Client: My target is an oxidoreductase from Baoshanvirus, possibly a single domain of it: MEELKSLKEVEVEKDSQDNLILFISQNNCGKCTVLEFGIPSYMDALELDIPVAHINIDDLEEGRELAEDYYELTSTPTLIAYKKGEQVGRQNSVEGIQQLDALVKDLGISLS

My starting design is an 81-residue minibinder: DEDDDYDELFDEIEELKEELKELEKDDSPEDIDGLFRLITKLFQQVKEITDNKEIRKEFIEPLQEVFKPFIKIYVRLRRKD

Modelled complex:
Amino acid sequence: MEELKSLKEVEVEKDSQDNLILFISQNNCGKCTVLEFGIPSYMDALELDIPVAHINIDDLEEGRELAEDYYELTSTPTLIAYKKGEQVGRQNSVEGIQQLDALVKDLGISLS
Amino acid sequence: DEDDDYDELFDEIEELKEELKELEKDDSPEDIDGLFRLITKLFQQVKEITDNKEIRKEFIEPLQEVFKPFIKIYVRLRRKD
Repeated sequence: MEELKSLKEVEVEKDSQDNLILFISQNNCGKCTVLEFGIPSYMDALELDIPVAHINIDDLEEGRELAEDYYELTSTPTLIAYKKGEQVGRQNSVEGIQQLDALVKDLGISLS
Repeated sequence: DEDDDYDELFDEIEELKEELKELEKDDSPEDIDGLFRLITKLFQQVKEITDNKEIRKEFIEPLQEVFKPFIKIYVRLRRKD
């Protein structure tokens, strides 16, 4: 899981990867902690190597308000799936692995 | 004090391992969401109990090793439908 500090880095990563999952978090978010550890566990358990970028909107160079506007955030954690830079799925108010698995389906990735 | 808290957290992780073994015997577990909530609470407790990265690693890695088999079961069951 790649830790990014700016929206510019996210856009570069989006354009460089065929598949990307963006994990958006904030401070003092218990469910964000679930995904911080759960996403690597999910990928390892299912033998998937889908690139995942993580941003914490409280640590972004551009500031929290710009990130909230840019992604139209209503909640955290939020997961967004991109295929060739184009959004193909999004999950707001993620509570667990169920929503991550739904995005992997949205990417069209089969489990072995 | 802090060592007692770490022992309690380690014991909870070992109990979770035993619950996972029983879950593996049940093709249609009724409380799979309850186990996800328990695992979630344990990850949060590790992060809250210490700021020391080496100590966190000692608890996080066993939790992830328990979580991985559970994820396999969970995804297979949910995708059957």

How does it sit?

Consultant: All structures and outcomes here are computed, so experiments could disagree. The binder's second helix rests on the target's Gly30, Thr33, Val34, Phe37 and Ile97. Its third helix runs from the target's Phe37 past Ser41 and Leu46 to Asp101.

Client: Is E19K+K47H predicted to bind more strongly than the starting design?

Consultant: Yes, and it becomes the running best. Binder Lys47 pairs with target Glu36 and touches Thr33. Histidine gives up that salt bridge but hydrogen-bonds to Thr33 and packs against Cys29 and Gly30. Position 19 has no steady contact, so histidine is the likelier cause, though it isn't tested alone.

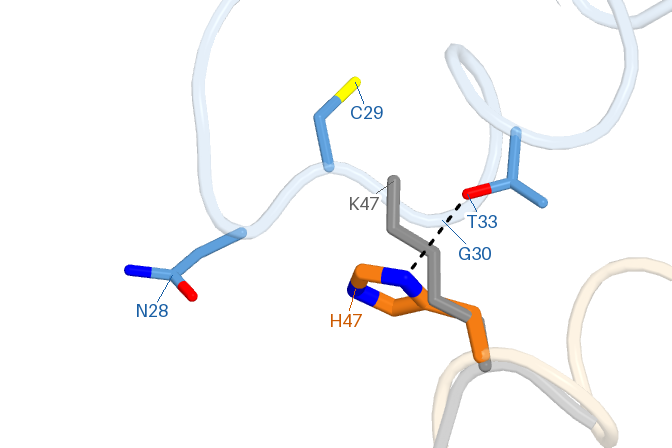
K47H near target Asn28, Cys29, Gly30 and Thr33, with the old binder overlaid on the new pose, the old side chain gray, the new orange and target residues blue. The close-ups each come from a single predicted structure, whose polar contacts are dashed; the text follows the consensus of the predictions, so the two can differ.

Client: Does F67E raise, lower or preserve predicted binding?

Consultant: It preserves it, so the running best stays. Binder Phe67 lies on target Gly38 and Ile97, whereas glutamate touches Val34. A charge seems ill suited there, but binder Arg56 gains a hydrogen bond to target Asn28, which may compensate.

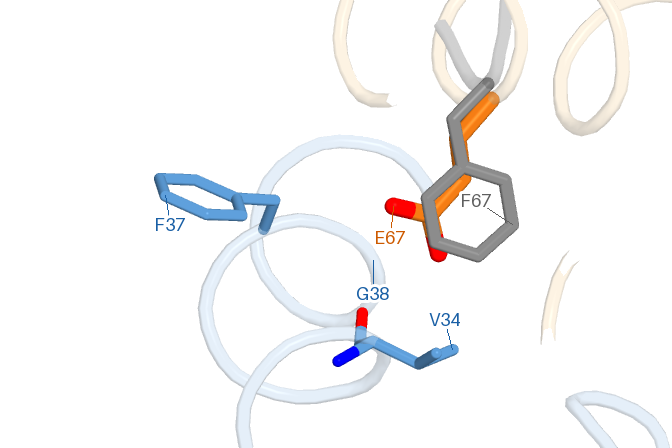
F67E near target Val34, Phe37 and Gly38, with the old binder overlaid on the new pose.

Client: True or false: F36V+F43Y weakens predicted binding.

Consultant: False; it barely shifts, and neither mutation is kept. Binder Phe36 covers target Gly96, Ile97 and Gln98, while the smaller valine only grazes Gln98. Tyrosine at 43 retains phenylalanine's contacts with target Val34 and Phe37.

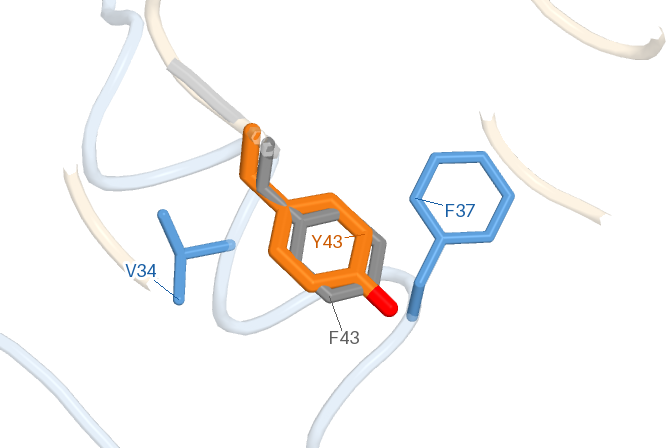
F43Y beside target Val34 and Phe37.

Client: How does predicted affinity change with I60V+V75P?

Consultant: It falls sharply, and the pair is dropped. Binder Ile60 normally meets target Phe37, and binder Val75 meets Leu46 and Asp101, but this variant cannot be placed reliably. Proline may disrupt the third helix, though the shorter valine could contribute.

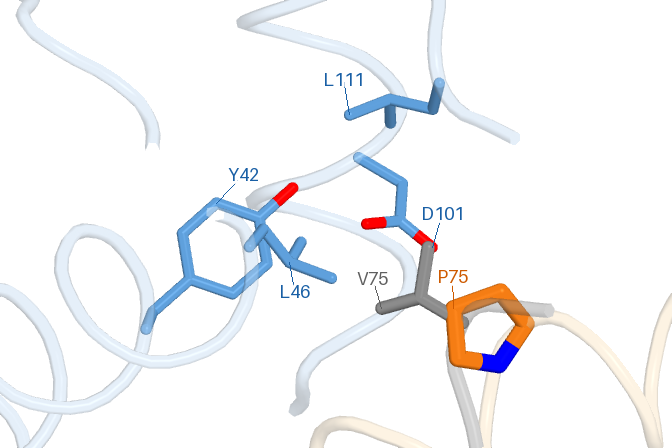
V75P with target Tyr42, Leu46, Asp101 and Leu111.

Client: How does Y74I compare with the running best?

Consultant: It falls short in predicted affinity and is set aside. Binder Tyr74 only brushes target Ile97 and Gln98 here, while isoleucine packs against Gln98, so the contacts don't explain the loss.

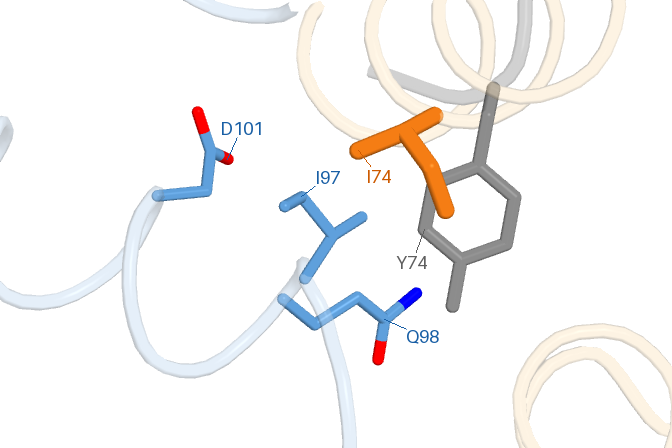
Y74I near target Ile97, Gln98 and Asp101.

Client: Is Q64F+Y74N a stronger binder than the running best?

Consultant: No, it is predicted to be far weaker and is discarded. Binder Gln64 lies against target Phe37 and hydrogen-bonds to its backbone, which phenylalanine's side chain cannot do. Asparagine also removes the ring at 74. No dependable pose emerges, and this round cannot separate the mutations.

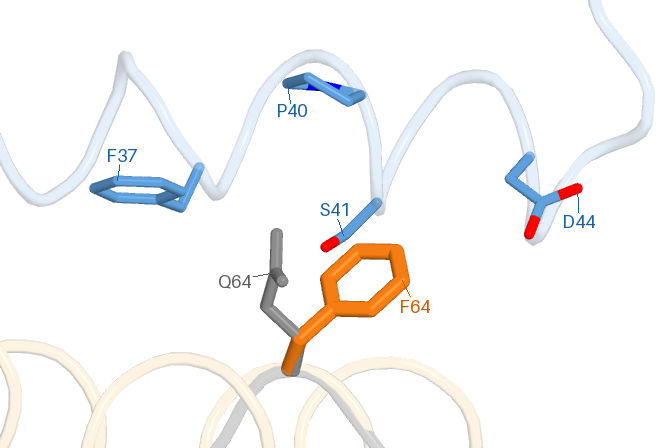
Q64F near target Phe37, Pro40, Ser41 and Asp44, with the variant laid onto the earlier design's pose.

Client: Does Q64F alone raise, lower or preserve binding?

Consultant: It lowers predicted binding greatly, so Gln64 stays. Again the pose is uncertain, making this mutation sufficient for the collapse. I infer that a bulky, rigid ring fits poorly where glutamine meets target Phe37.

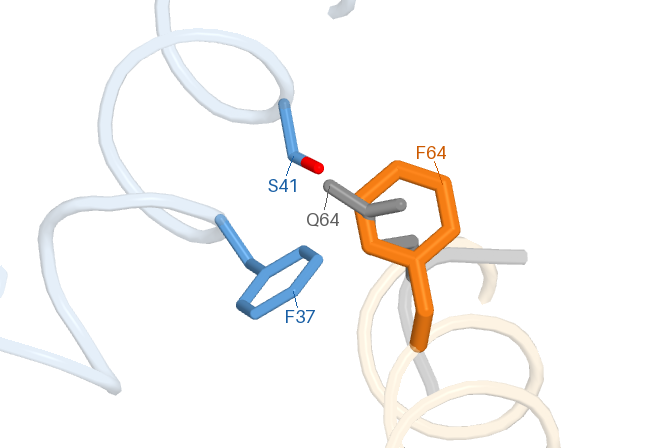
Q64F beside target Phe37 and Ser41.

Client: True or false: D33F+K68H makes a weaker binder.

Consultant: False; it is predicted stronger and becomes the running best. Binder Asp33 has no steady contact, while phenylalanine reaches target Gln98. Binder Lys68 touches target Ser41 and pairs with Asp44, but histidine only skims both. The new packing may outweigh the lost salt bridge, although neither mutation is isolated.

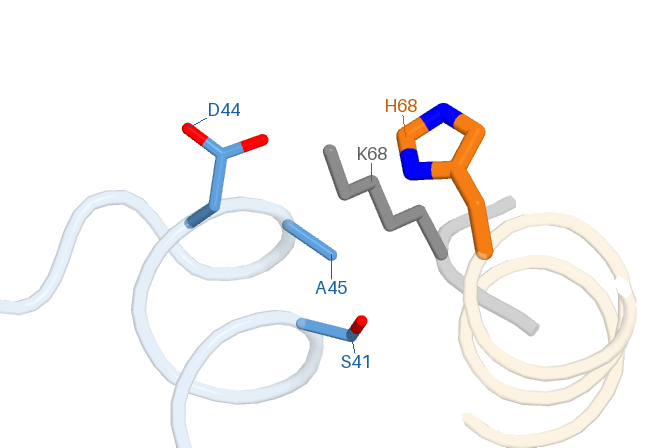
K68H near target Ser41, Asp44 and Ala45.

Client: What does F67L do to predicted affinity?

Consultant: It rises, and leucine is carried forward. Like phenylalanine, it contacts target Val34, Phe37 and Gly38. Meanwhile binder His68 gains a hydrogen bond to target Ser41, and binder Ile71 reaches Gly38. Glycine leaves room for a helix to approach closely, and the smaller leucine may take advantage of that.

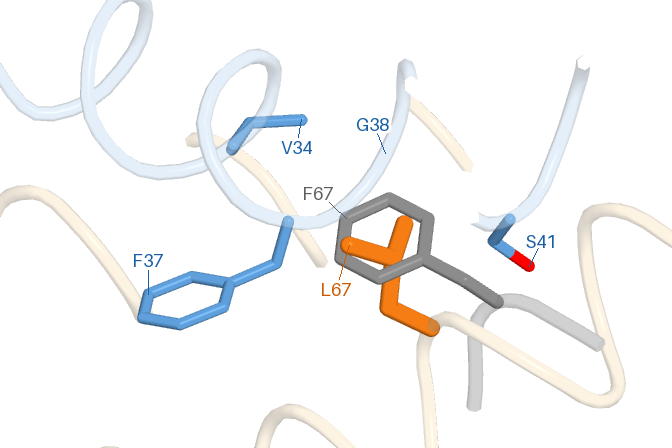
F67L with target Val34, Phe37, Gly38 and Ser41.

Client: Where does Y74F stand against the running best?

Consultant: Far below it in predicted affinity, so tyrosine stays. Both rings pack against target Ile97 and Gln98, but only tyrosine has a hydroxyl to hydrogen-bond with Asp101. That bond may matter in this particular design, without being a general requirement.

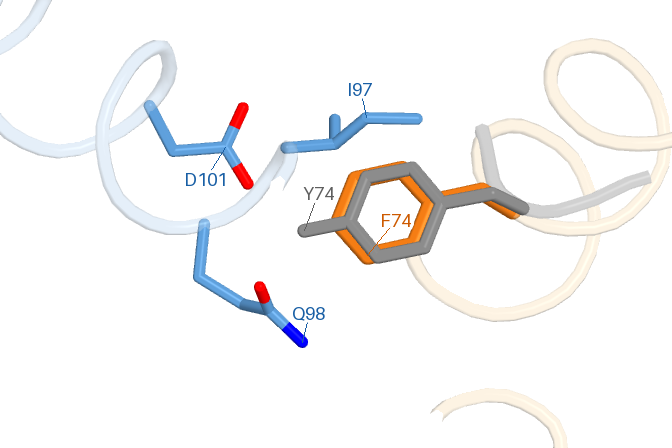
Y74F near target Ile97, Gln98 and Asp101.

Client: Is F33I+F36Q expected to bind more strongly?

Consultant: Yes, and it is the new running best. At binder position 33, isoleucine loses phenylalanine's contact with target Gln98. At 36, glutamine replaces broad packing on target Val34 and Glu95 through Ile97 with a Gly96 contact and hydrogen bonds to Gln98 and the Ile97 backbone. An amide plausibly suits those polar groups, but the credit belongs to the pair.

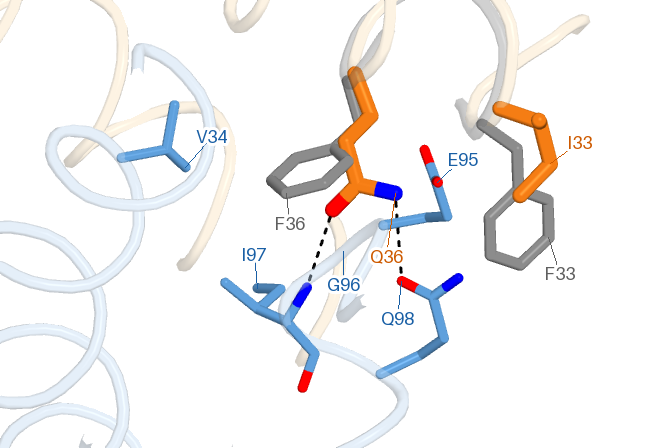
F33I+F36Q with target Val34, Glu95, Gly96, Ile97 and Gln98.

Client: Does Q64H+I71L raise, lower or preserve binding?

Consultant: It lowers predicted binding steeply, and neither is kept. Histidine at 64 still touches target Phe37. Leucine at 71 retains target Ser41, Tyr42 and Ile97 but loses isoleucine's contact with Gly38, and binder Gln36 loses its backbone hydrogen bond. Either changed shape could be unsettling the fit.

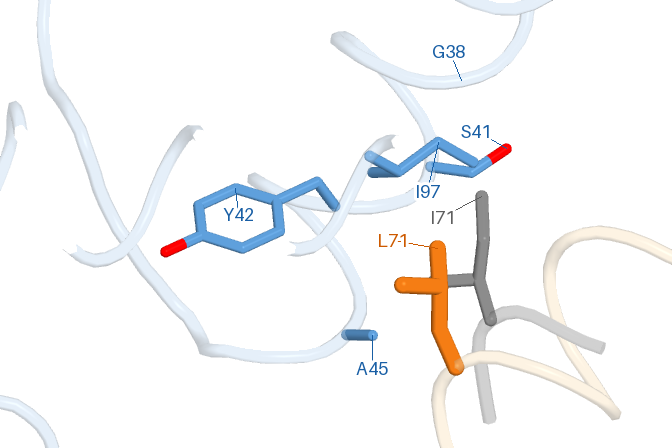
I71L among target Gly38, Ser41, Tyr42, Ala45 and Ile97.

Client: True or false: I60F weakens binding.

Consultant: False; predicted binding strengthens, and this becomes the running best. Binder Ile60 touches only target Phe37, while phenylalanine spans Thr33 too. Binder Phe43 also gains contact with Phe37, so the larger ring probably completes a hydrophobic cluster.

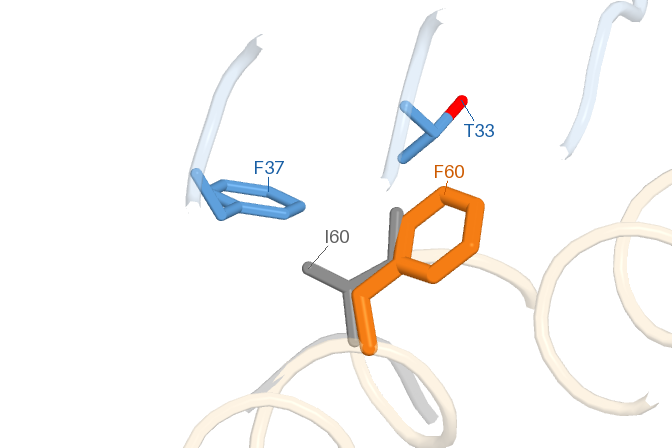
I60F beside target Thr33 and Phe37.

Client: How does predicted affinity respond to Q64K+Y74F?

Consultant: It holds steady, leaving the running best unchanged. Lysine at 64 lies against target Phe37, as glutamine does. Phenylalanine at 74 loses the hydrogen bond to target Asp101 but still touches it and Gln98, and adds Ile97. Given the earlier large drop with Y74F, the hydroxyl's value seems to depend on context.

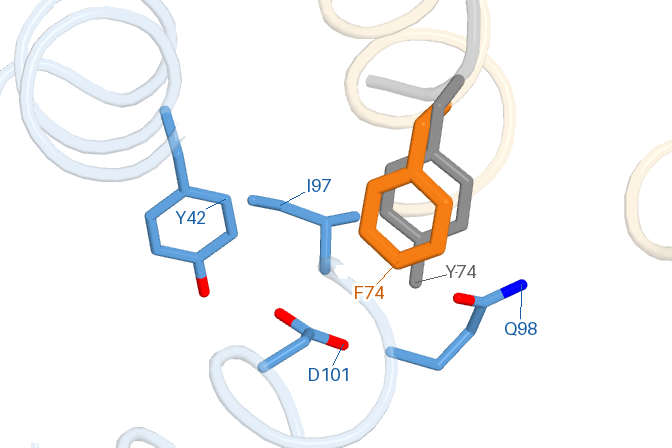
Y74F with target Tyr42, Ile97, Gln98 and Asp101.

Client: How does L67I+R78H compare with the running best?

Consultant: It falls far short in the prediction and is dropped. Isoleucine at 67 keeps target Phe37 but loses Val34 and Gly38. Binder Arg78 packs against target Leu46 and Leu111, forms a salt bridge with Asp101 and hydrogen-bonds to the Leu111 backbone; the shorter histidine holds none of these. Both losses could matter.

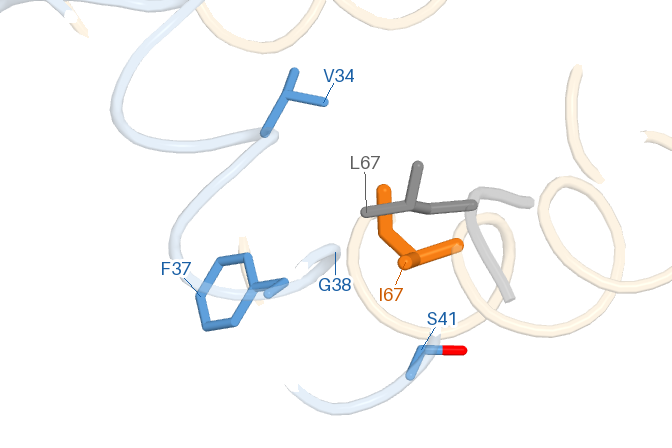
L67I near target Val34, Phe37, Gly38 and Ser41.

Client: Is Q44D a stronger binder than the running best?

Consultant: No, it is predicted weaker, so glutamine remains. Both residues hydrogen-bond to the backbone of target Gly30, but only binder Gln44 also packs against it. Aspartate's shorter reach or its charge may be the cost.

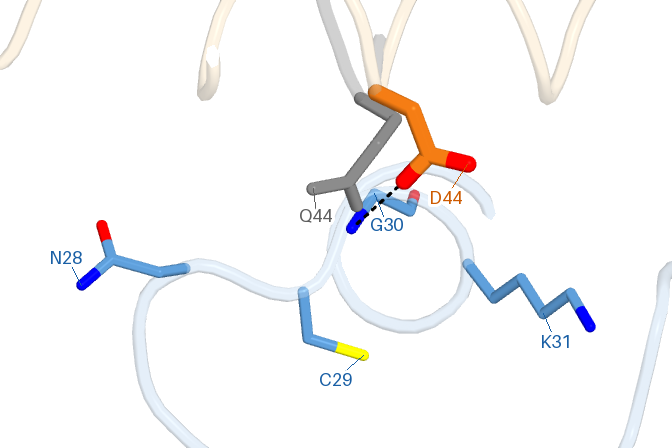
Q44D beside target Asn28, Cys29, Gly30 and Lys31.

Client: Does T40A+Q44D raise, lower or preserve predicted binding?

Consultant: It lowers it, and the pair is set aside. Binder Thr40 touches target Lys31 and Val34, while alanine reaches only Lys31. Aspartate again loses the Gly30 packing and is unfavorable alone, so alanine's share is unclear.

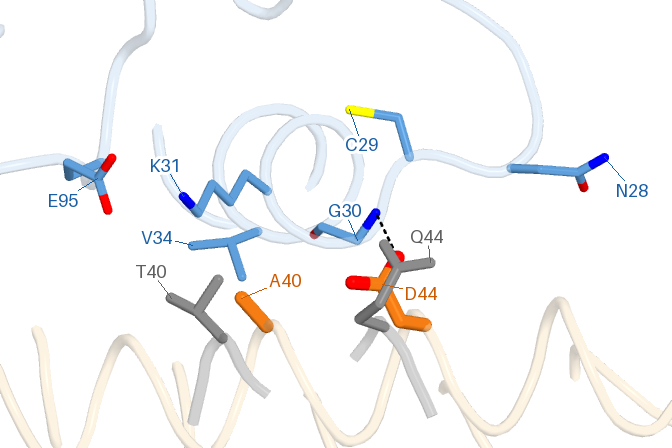
T40A+Q44D with target Asn28 through Lys31, Val34 and Glu95.

Client: True or false: Q44D+I71V weakens predicted binding.

Consultant: True, so the running best stays. Valine at binder position 71 keeps target Ser41 and Tyr42 but trades isoleucine's Gly38 contact for Ile97. Aspartate at 44 again lacks the Gly30 packing, which could account for the decline by itself.

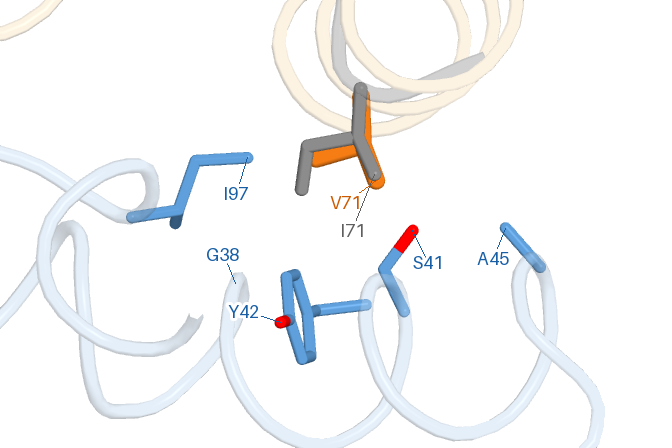
I71V among target Gly38, Ser41, Tyr42, Ala45 and Ile97.

Client: What happens to predicted affinity with Q64K alone?

Consultant: It holds steady, and lysine is not adopted. It touches target Phe37 just as binder Gln64 does, suggesting that a long, flexible side chain fits here, charged or neutral.

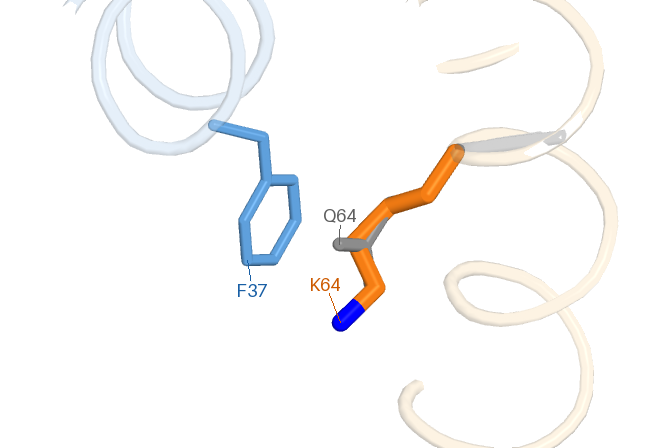
Q64K beside target Phe37.

Client: Which design is best overall?

Consultant: The one from the I60F round, predicted to bind far better than the start. It carries E19K+D33I+F36Q+K47H+I60F+F67L+K68H: DEDDDYDELFDEIEELKEKLKELEKDDSPEDIIGLQRLITKLFQQVHEITDNKEIRKEFFEPLQEVLHPFIKIYVRLRRKD

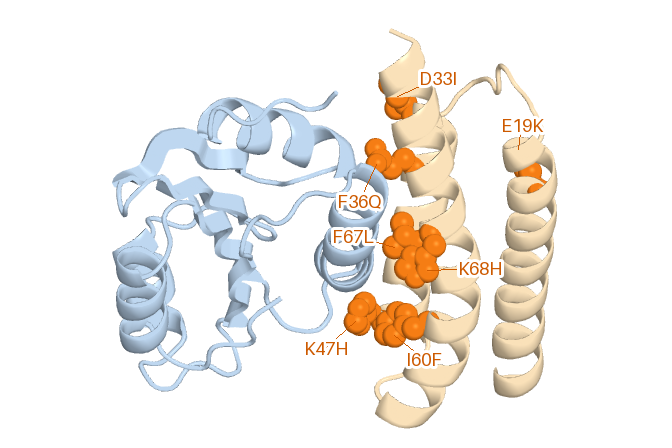
The final complex, with the target pale blue, the binder pale orange and side chains that differ from the start as orange spheres.

Client: What does this target want from a binder?

Consultant: The predictions favor a hydrophobic core over the target's Thr33, Val34, Phe37 and Gly38, supplied by binder Phe43, Phe60 and Leu67. Binder Ile71 and Val75 extend it toward target Tyr42 and Leu46.

Around that core, they favor polar side chains with enough reach. On the binder's second helix, Gln36 hydrogen-bonds to target Ile97 and Gln98, Gln44 to Gly30, and His47 to Thr33. On the third, His68 meets target Ser41, while Tyr74 and Arg78 engage Asp101. Position 64 suits glutamine or lysine. Several of these residues are only tested in pairs, so their individual worth is uncertain.

The predictions argue against phenylalanine at binder position 64, aspartate at 44 and isoleucine at 74, and make phenylalanine at 74 a risk. Proline at 75, histidine at 64 or 78, isoleucine at 67 and leucine at 71 also deserve caution, though each appears only alongside another mutation.